Researcher: The target is a bacterial STAS domain-containing protein.

Target sequence: MITGMHLTPIGEGNVLLEPGEGLDASDPDAYLVEMIDRLQQLSARRLIYDLKSIPLIDTLYYEWLLSVNSMCQIAGIEMVVVNIRPPVAYNLALMIKETPPFGCALDVDGAREGNYTSRADFSS

Starting minibinder: QSLEEEIAELERLLEENTEELVRLFAEASSASSSGSGEDEEEIMARLQQALDDFVAIYERYESAKRRLARARRRRQQ

Backbone model:
């Protein structure tokens, strides 16, 4: 169990991350190792980071998302952010100087389709 | 057009523009992985324009909401 987030396996190597009130984005080291260990225990191939419950993000939260993505990349896990609401999109529009390195989709179904499916995923 | 109708239209525009931003983020992430500099530069230009448009629409929406709140206070007097 990880304070401030809920990780739910939803099939096909997808794990849904739902952030909660106790998540302290200013202290990423407190979460990242335990989160990656849990994702590996779940045999995750994709982490779907759900922003539906997040009303606003600031630069610290964006840096946290970048840290999660970096750790996922090291572990061979693809990260996709979903359910960006217009106020959060506004926060992002003001902060972004370059393309986000993580994937984005409209919703969970889009995340399951967009960054996972390709012929490259097939064993030749 | 009433303020309520203007706000509803701006909300639709914000939802549509959020979806466009998400598509552009996805395209930009894919283009960066492919390593094509020309495609990436074009996608980044489209993304920057979409970001600028979104900010303008959002500020219009916030202004309309402030105007509606002011009008409602006048009706309560």
């Amino acid at each position: 169990m990880i304070t401030g987030m809920h990780l739910t396996p939803i099939g096909e190597g997808n794990v849904l991350l739902e952030p909660g009130e106790g998540l302290d984005a200013s202290d990423p080291d407190a979460y990242l190792v335990e989160m990656i260990d849990r994702l590996q225990q779940l045999s995750a191939r994709r982490l779907i980071y759900d922003l539906k419950s997040i009303p606003l993000i600031d630069t610290l939260y964006y840096e946290w998302l970048l840290s999660v993505n970096s750790m996922c990349q090291i572990a061979g896990i693809e990260m996709v952010v979903v359910n960006i609401r217009p106020p959060v999109a506004y926060n992002l529009a003001l902060m972004i100087k370059e393309t986000p390195p993580f994937g984005c989709a409209l919703d969970v179904d889009g995340a399951r389709e967009g960054n996972y499916t390709s012929r490259a995923d097939f064993s030749s | 057009q009433s303020l309520e109708e203007e706000i509803a239209e701006l909300e639709r525009l914000l939802e549509e523009n959020t979806e466009e931003l998400v598509r552009l983020f996805a395209e930009a992430s894919s283009a960066s992985s492919s390593g094509s500099g020309e495609d990436e530069e074009e996608i980044m230009a489209r993304l920057q324009q979409a970001l600028d448009d979104f900010v303008a629409i959002y500020e219009r929406y916030e202004s309309a909401k402030r105007r509606l709140a002011r009008a409602r206070r006048r009706r309560q007097q």

The structures here are computed, so every effect on binding is a prediction rather than a measurement.

The first mutant combines T18→S in binder helix 1 with L51→R and F54→L in helix 2. T18 touches target I84 and A89, L51 touches A93, and F54 touches P86, A89 and Y90. Does it weaken or strengthen the association?

Modeller: It is predicted to strengthen it, and becomes the baseline. R51 keeps A93, reaches K97 and hydrogen-bonds to the target backbone at I96 and E98. S18 meets P86, L54 keeps A89 and Y90, and binder L21 gains A89, though E59 loses its hydrogen bond to Y90. Arginine suits exposed loop carbonyls, but no single replacement can take the credit.

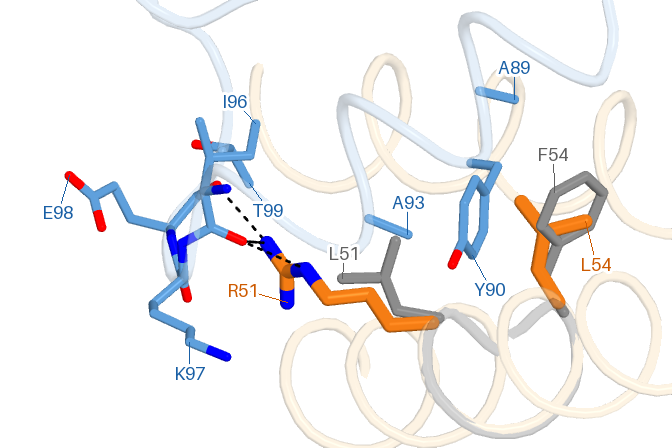
L51→R and F54→L near target A89, Y90, A93 and I96–T99, with old side chains gray, new ones orange and target residues blue. The close-ups each come from a single predicted structure, whose polar contacts are dashed; the text follows the consensus of the predictions, so the two can differ.

Researcher: In helix 1, R23 and E27 only graze target L106 and T117, while A28 rests on T99. After R23→D, E27→W and A28→T, how well does it bind?

Modeller: Probably far less well, by the prediction. W27 finds target F122, while D23 and T28 keep the old contacts, so the contacts don't explain the drop.

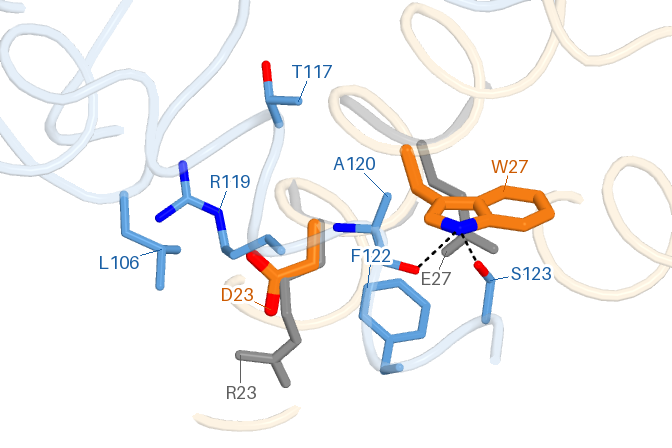
E27→W and R23→D near target L106, T117 and F122.

Researcher: Binder S29, in helix 1, has no steady target contact. Does S29→F make a weaker binder?

Modeller: Yes, a much weaker one in the prediction. The ring lands on target A93, I96 and P100, and the binder shifts, with S18, E19 and V22 losing P86, L106 and A105 respectively. Seating the ring there seems to dislodge helix 1.

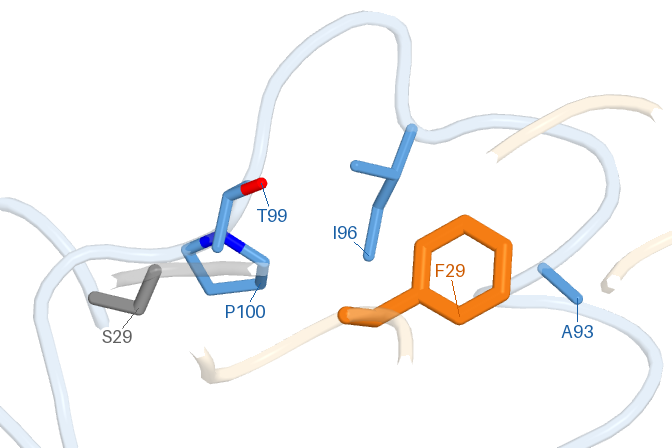
S29→F near target A93, I96 and P100, with the old binder overlaid on the new pose.

Researcher: Consider S29→F together with S30→A, where S30 brushes target T117. Does that raise, lower or preserve binding?

Modeller: It raises predicted binding, and both replacements enter the baseline. F29 now lies on the target loop at P101, F102 and G103. Binder L21 gains A93, while A28 loses T99. A30 has no steady contact, yet it is all that separates this mutant from the previous one. Alanine may steady the helix and let the ring settle differently.

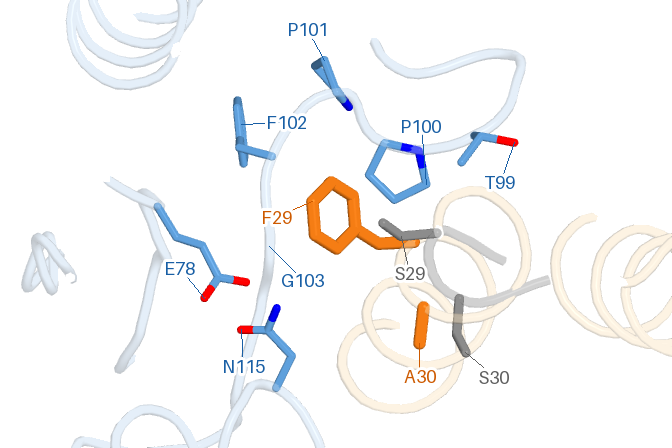
S29→F and S30→A near target P100–G103.

Researcher: Binder A31, in helix 1, has no lasting contact either. Does A31→V weaken or strengthen the association?

Modeller: It weakens it sharply in the prediction, leaving no reliable placement on the target. Contacts offer no explanation, though valine's branching suits helices less than alanine does.

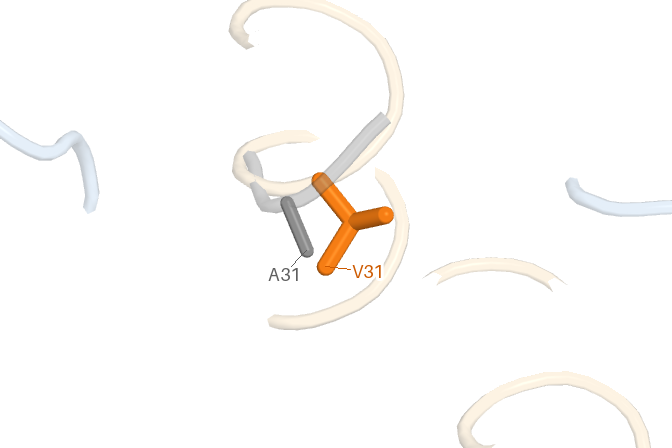
A31→V, with no target residue near enough to draw.

Researcher: Binder F29 lies on target P101, F102 and G103. How well does it bind after F29→Y?

Modeller: Better, the prediction says, so Y29 joins the baseline. It keeps those contacts and adds P100. Tyrosine retains a flat ring for the prolines, and its hydroxyl may suit the polar surroundings near target E78.

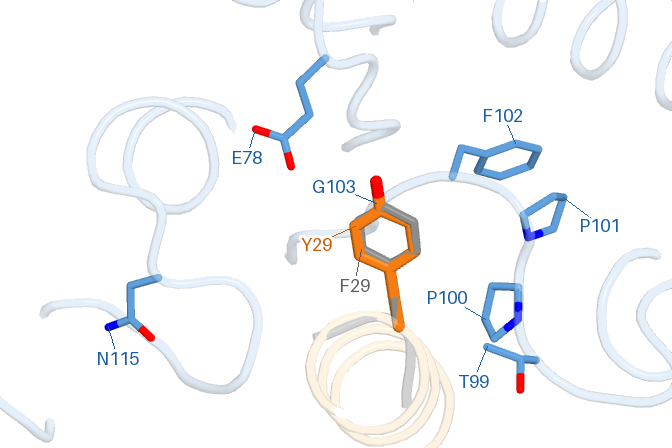
F29→Y near target E78 and P100–G103.

Researcher: Binder S18 touches target P86, and M44, in helix 2, touches E98. Do S18→T and M44→E make a weaker binder?

Modeller: Not weaker, just about equivalent as modelled, so the baseline stays. T18 adds A89, E44 only skims T99, and Y29 hydrogen-bonds to target E78. Binder L21 and F25 lose A93 and I96, so gains and losses may cancel.

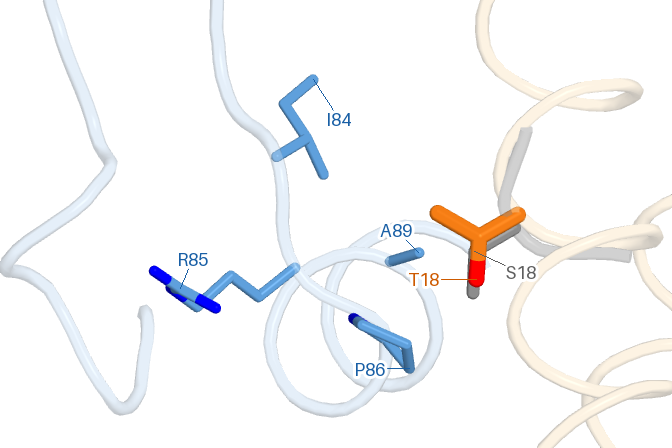
S18→T near target P86 and A89.

Researcher: Consider L14→W in helix 1 with M44→H. L14 grazes target P86, and M44 rests on E98. What happens to binding?

Modeller: Predicted binding falls steeply. W14 covers P86 and P87, and H44 hydrogen-bonds to T99, but binder Y58 loses P87. The bulky tryptophan may crowd it out, although the histidine could also contribute.

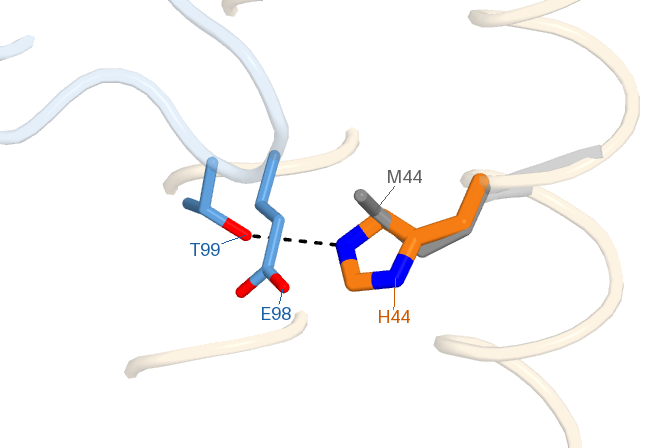
M44→H near target E98 and T99.

Researcher: Binder E19 touches target L106, R51 grips A93 and the I96–E98 backbone, and L54 touches A89. Do E19→Y, R51→D and L54→F weaken or strengthen the association?

Modeller: They greatly weaken the predicted association, and no convincing complex emerges. The starting design accommodates F54, so I suspect D51 more. Aspartate is short, cannot donate hydrogen bonds to carbonyls and may repel target E98. Y19 remains a possible cause too.

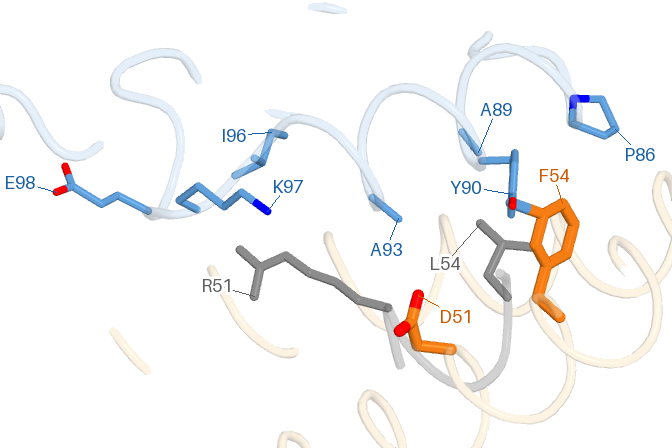
R51→D and L54→F near target A89, Y90, A93 and I96–E98.

Researcher: Binder L14 grazes target P86, while L54 and V55 touch A89 and Y90 respectively. After L14→A, L54→I and V55→I, how well does it bind?

Modeller: Less well, as computed. I54 adds Y90 and I55 adds A93 and L94, but binder L21 loses A93 and M44 loses E98. The isoleucines may change how the helices sit, or the smaller A14 may loosen the binder's own packing.

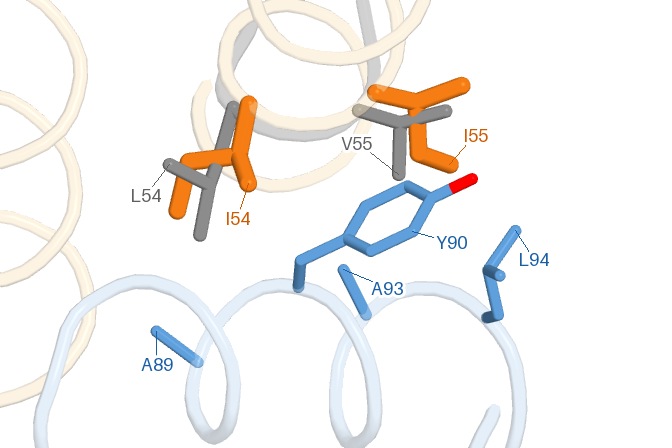
V55→I and L54→I near target A89, Y90, A93 and L94.

Researcher: Binder E19 meets target L106, L21 meets A89 and A93, and Y58, in helix 2, meets P87 and Y90. Do E19→I, L21→A and Y58→V make a weaker binder?

Modeller: Yes, far weaker in the prediction, with no dependable pose. Shrinking both L21 and Y58 plausibly uncovers the target helix's hydrophobic face, though the three effects can't be separated.

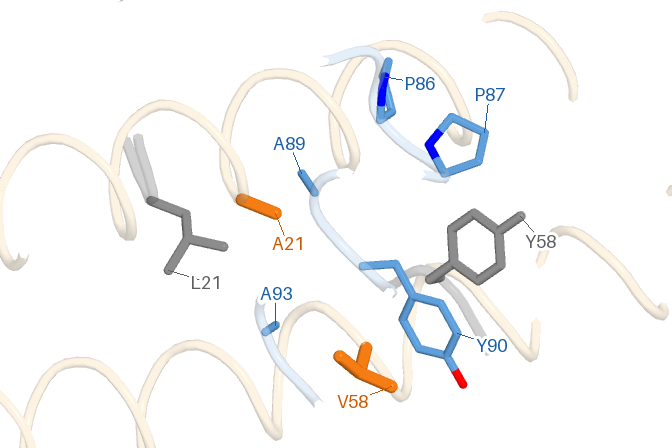
Y58→V and L21→A overlaid on the baseline pose, near target P87, A89, Y90 and A93.

Researcher: Consider R51→N and Y58→Q, replacing the residues that hold the target's I96–E98 backbone and its P87 and Y90. Is binding raised, lowered or preserved?

Modeller: Greatly lowered, as predicted, and the binder's position becomes uncertain. Asparagine probably can't reach the loop as arginine does, and glutamine has no ring to lay against proline and tyrosine. Either loss could be responsible.

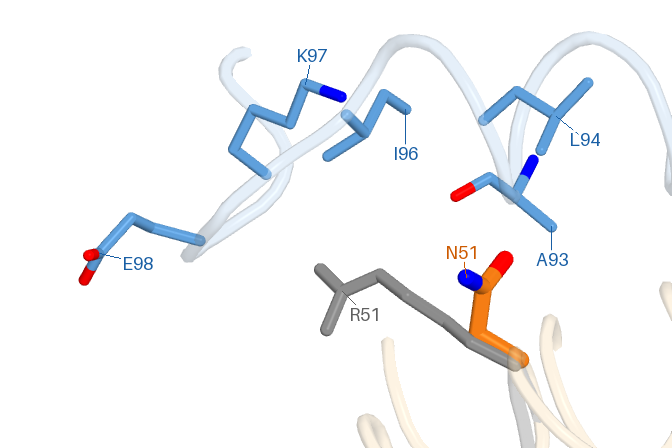
R51→N overlaid on the baseline pose, near target A93 and I96–E98.

Researcher: Binder E15, in helix 1, only brushes target P86. Does E15→D weaken or strengthen the association?

Modeller: Neither, by the prediction, and the baseline keeps E15. D15 brushes P86 too, with the same charge, so side-chain length seems to matter little at this edge.

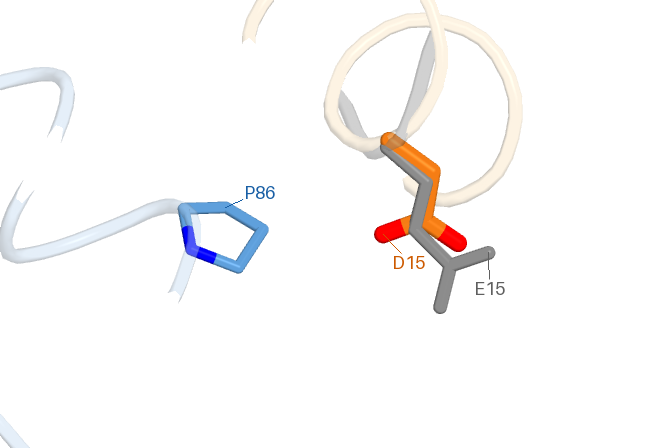
E15→D near target P86.

Researcher: Binder Y29 covers the target loop from P100 to G103. How well does it bind after Y29→M?

Modeller: Much less well in the prediction, which finds no trustworthy pose. Methionine is hydrophobic but flexible, and this lone replacement suggests the loop prefers a broad, rigid ring.

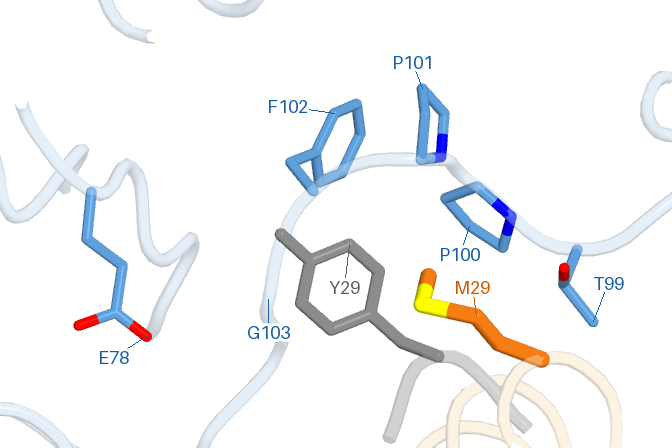
Y29→M near target E78 and P100–G103.

Researcher: Binder E27 has no steady contact, and A28 skims target T99 and P100. Do E27→N and A28→D make a weaker binder?

Modeller: Yes, far weaker as modelled. D28 hydrogen-bonds to T99 and N27 stays clear of the target, while binder L21 loses A93. The new bond may not repay partly burying a charge, and both new residues are poorer helix formers.

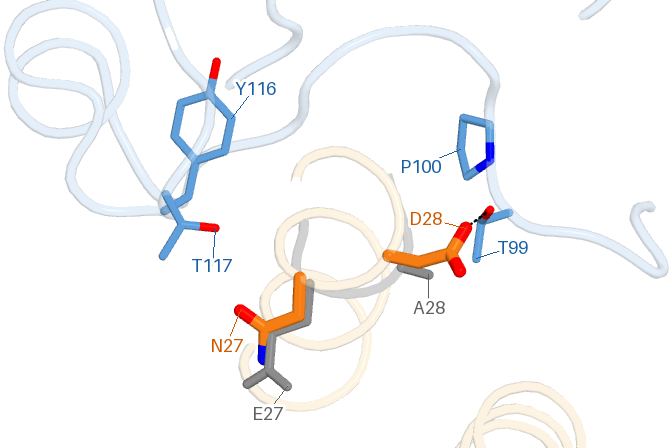
A28→D and E27→N near target T99, P100 and T117.

Researcher: Consider S18→N and F25→I in helix 1. S18 touches target P86, and F25 nestles among L92, I96, P100 and C104. What happens to binding?

Modeller: Predicted binding drops heavily, with no credible docking. Isoleucine probably fills that hydrophobic hollow less well than phenylalanine, though N18 may share the blame.

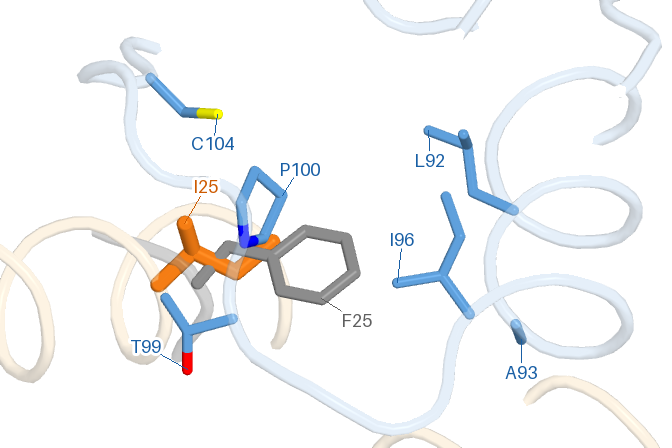
F25→I near target L92, I96, P100 and C104.

Researcher: Binder E19 touches target L106, E27 has no steady partner, and L54 sits on A89. Do E19→Q, E27→K and L54→D weaken or strengthen the association?

Modeller: They weaken it greatly in the prediction, leaving the pose unresolved. My main suspect is D54, which would put a charge against a nonpolar patch, but it isn't tested alone.

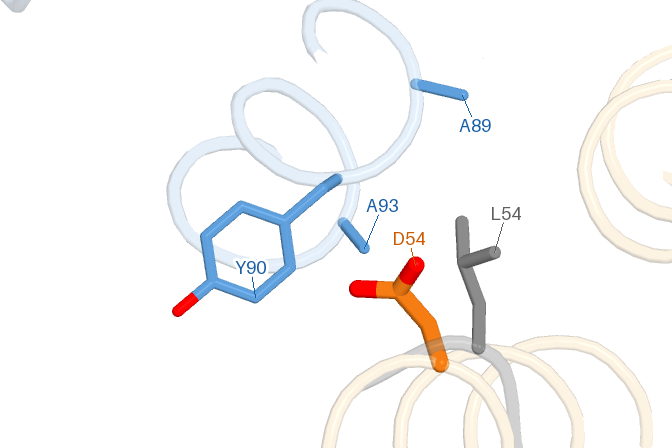
L54→D overlaid on the baseline pose, near target A89, Y90 and A93.

Researcher: Binder S18 touches target P86, while R74, late in helix 2, has no regular contact. After S18→T and R74→E, how well does it bind?

Modeller: About as well as before, as computed, so the baseline stands. T18 again adds A89, and E74 stays off the interface. Position 18 appears to accept either small hydroxyl side chain.

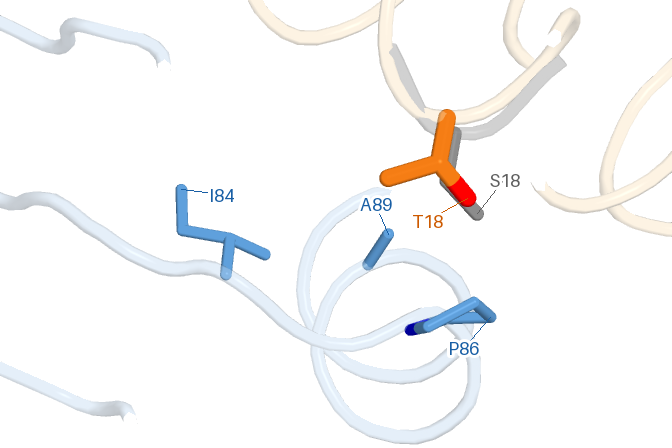
S18→T near target I84, P86 and A89.

Researcher: Binder Y29 lies along target P100–G103, and Y58 against P87 and Y90. Do Y29→F and Y58→R make a weaker binder?

Modeller: Yes, much weaker in the prediction, with no settled pose. F29 fits in an earlier baseline, at a smaller disadvantage, which points toward R58. A flexible, charged side chain is probably a poor substitute for that ring.

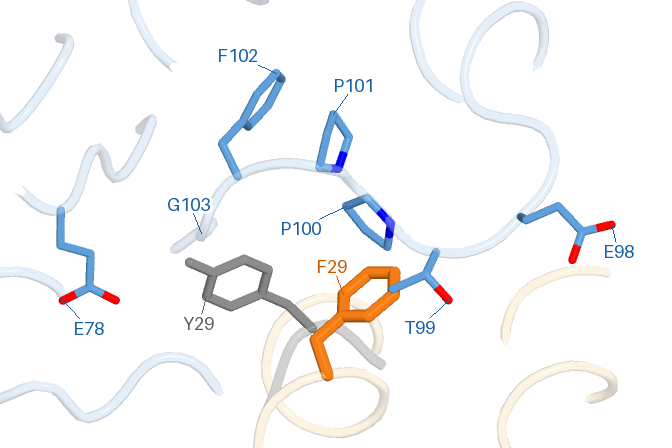
Y29→F overlaid on the baseline pose, near target E78 and P100–G103.

Researcher: Which design is best overall?

Modeller: The baseline carrying T18→S, S29→Y, S30→A, L51→R and F54→L. It is predicted to bind far better than the start, with a confidently modelled interface.

Final sequence: QSLEEEIAELERLLEENSEELVRLFAEAYAASSSGSGEDEEEIMARLQQARDDLVAIYERYESAKRRLARARRRRQQ

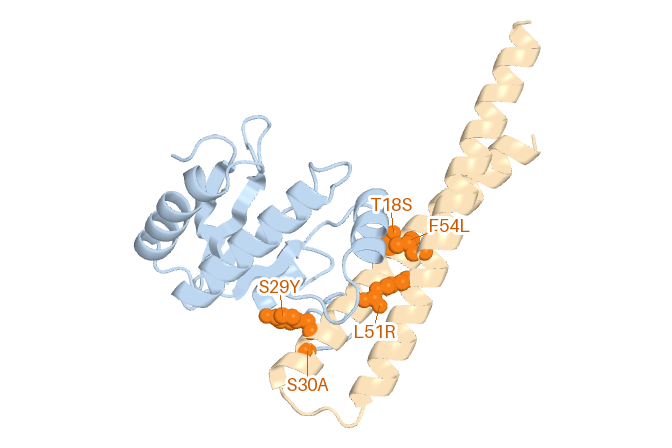
The final complex, with the target pale blue, the binder pale orange and the replaced side chains as orange spheres.

Researcher: What does this target want from a binder?

Modeller: The predictions favor nonpolar cover for the target's P86–L94 helix, from binder L21, L54, V55 and an aromatic Y58. On the neighboring loops they favor F25 in the hollow by I96 and C104, V22 against I84, A105 and L106, and tyrosine at 29 along P100–G103, supported by alanine at 30. At 51 they favor arginine, a long hydrogen-bond donor that reaches the I96–E98 backbone. Position 18 takes serine or threonine, and 15 takes either acid.

They disfavor methionine at 29, valine at 31 and F29 alongside S30. Less certainly, because these come in combinations, they disfavor shrinking 21, 25 or 51, losing the ring at 58, aspartate at 54, and enlarging 14 or 28. A new contact is no sure gain, especially when established ones are lost.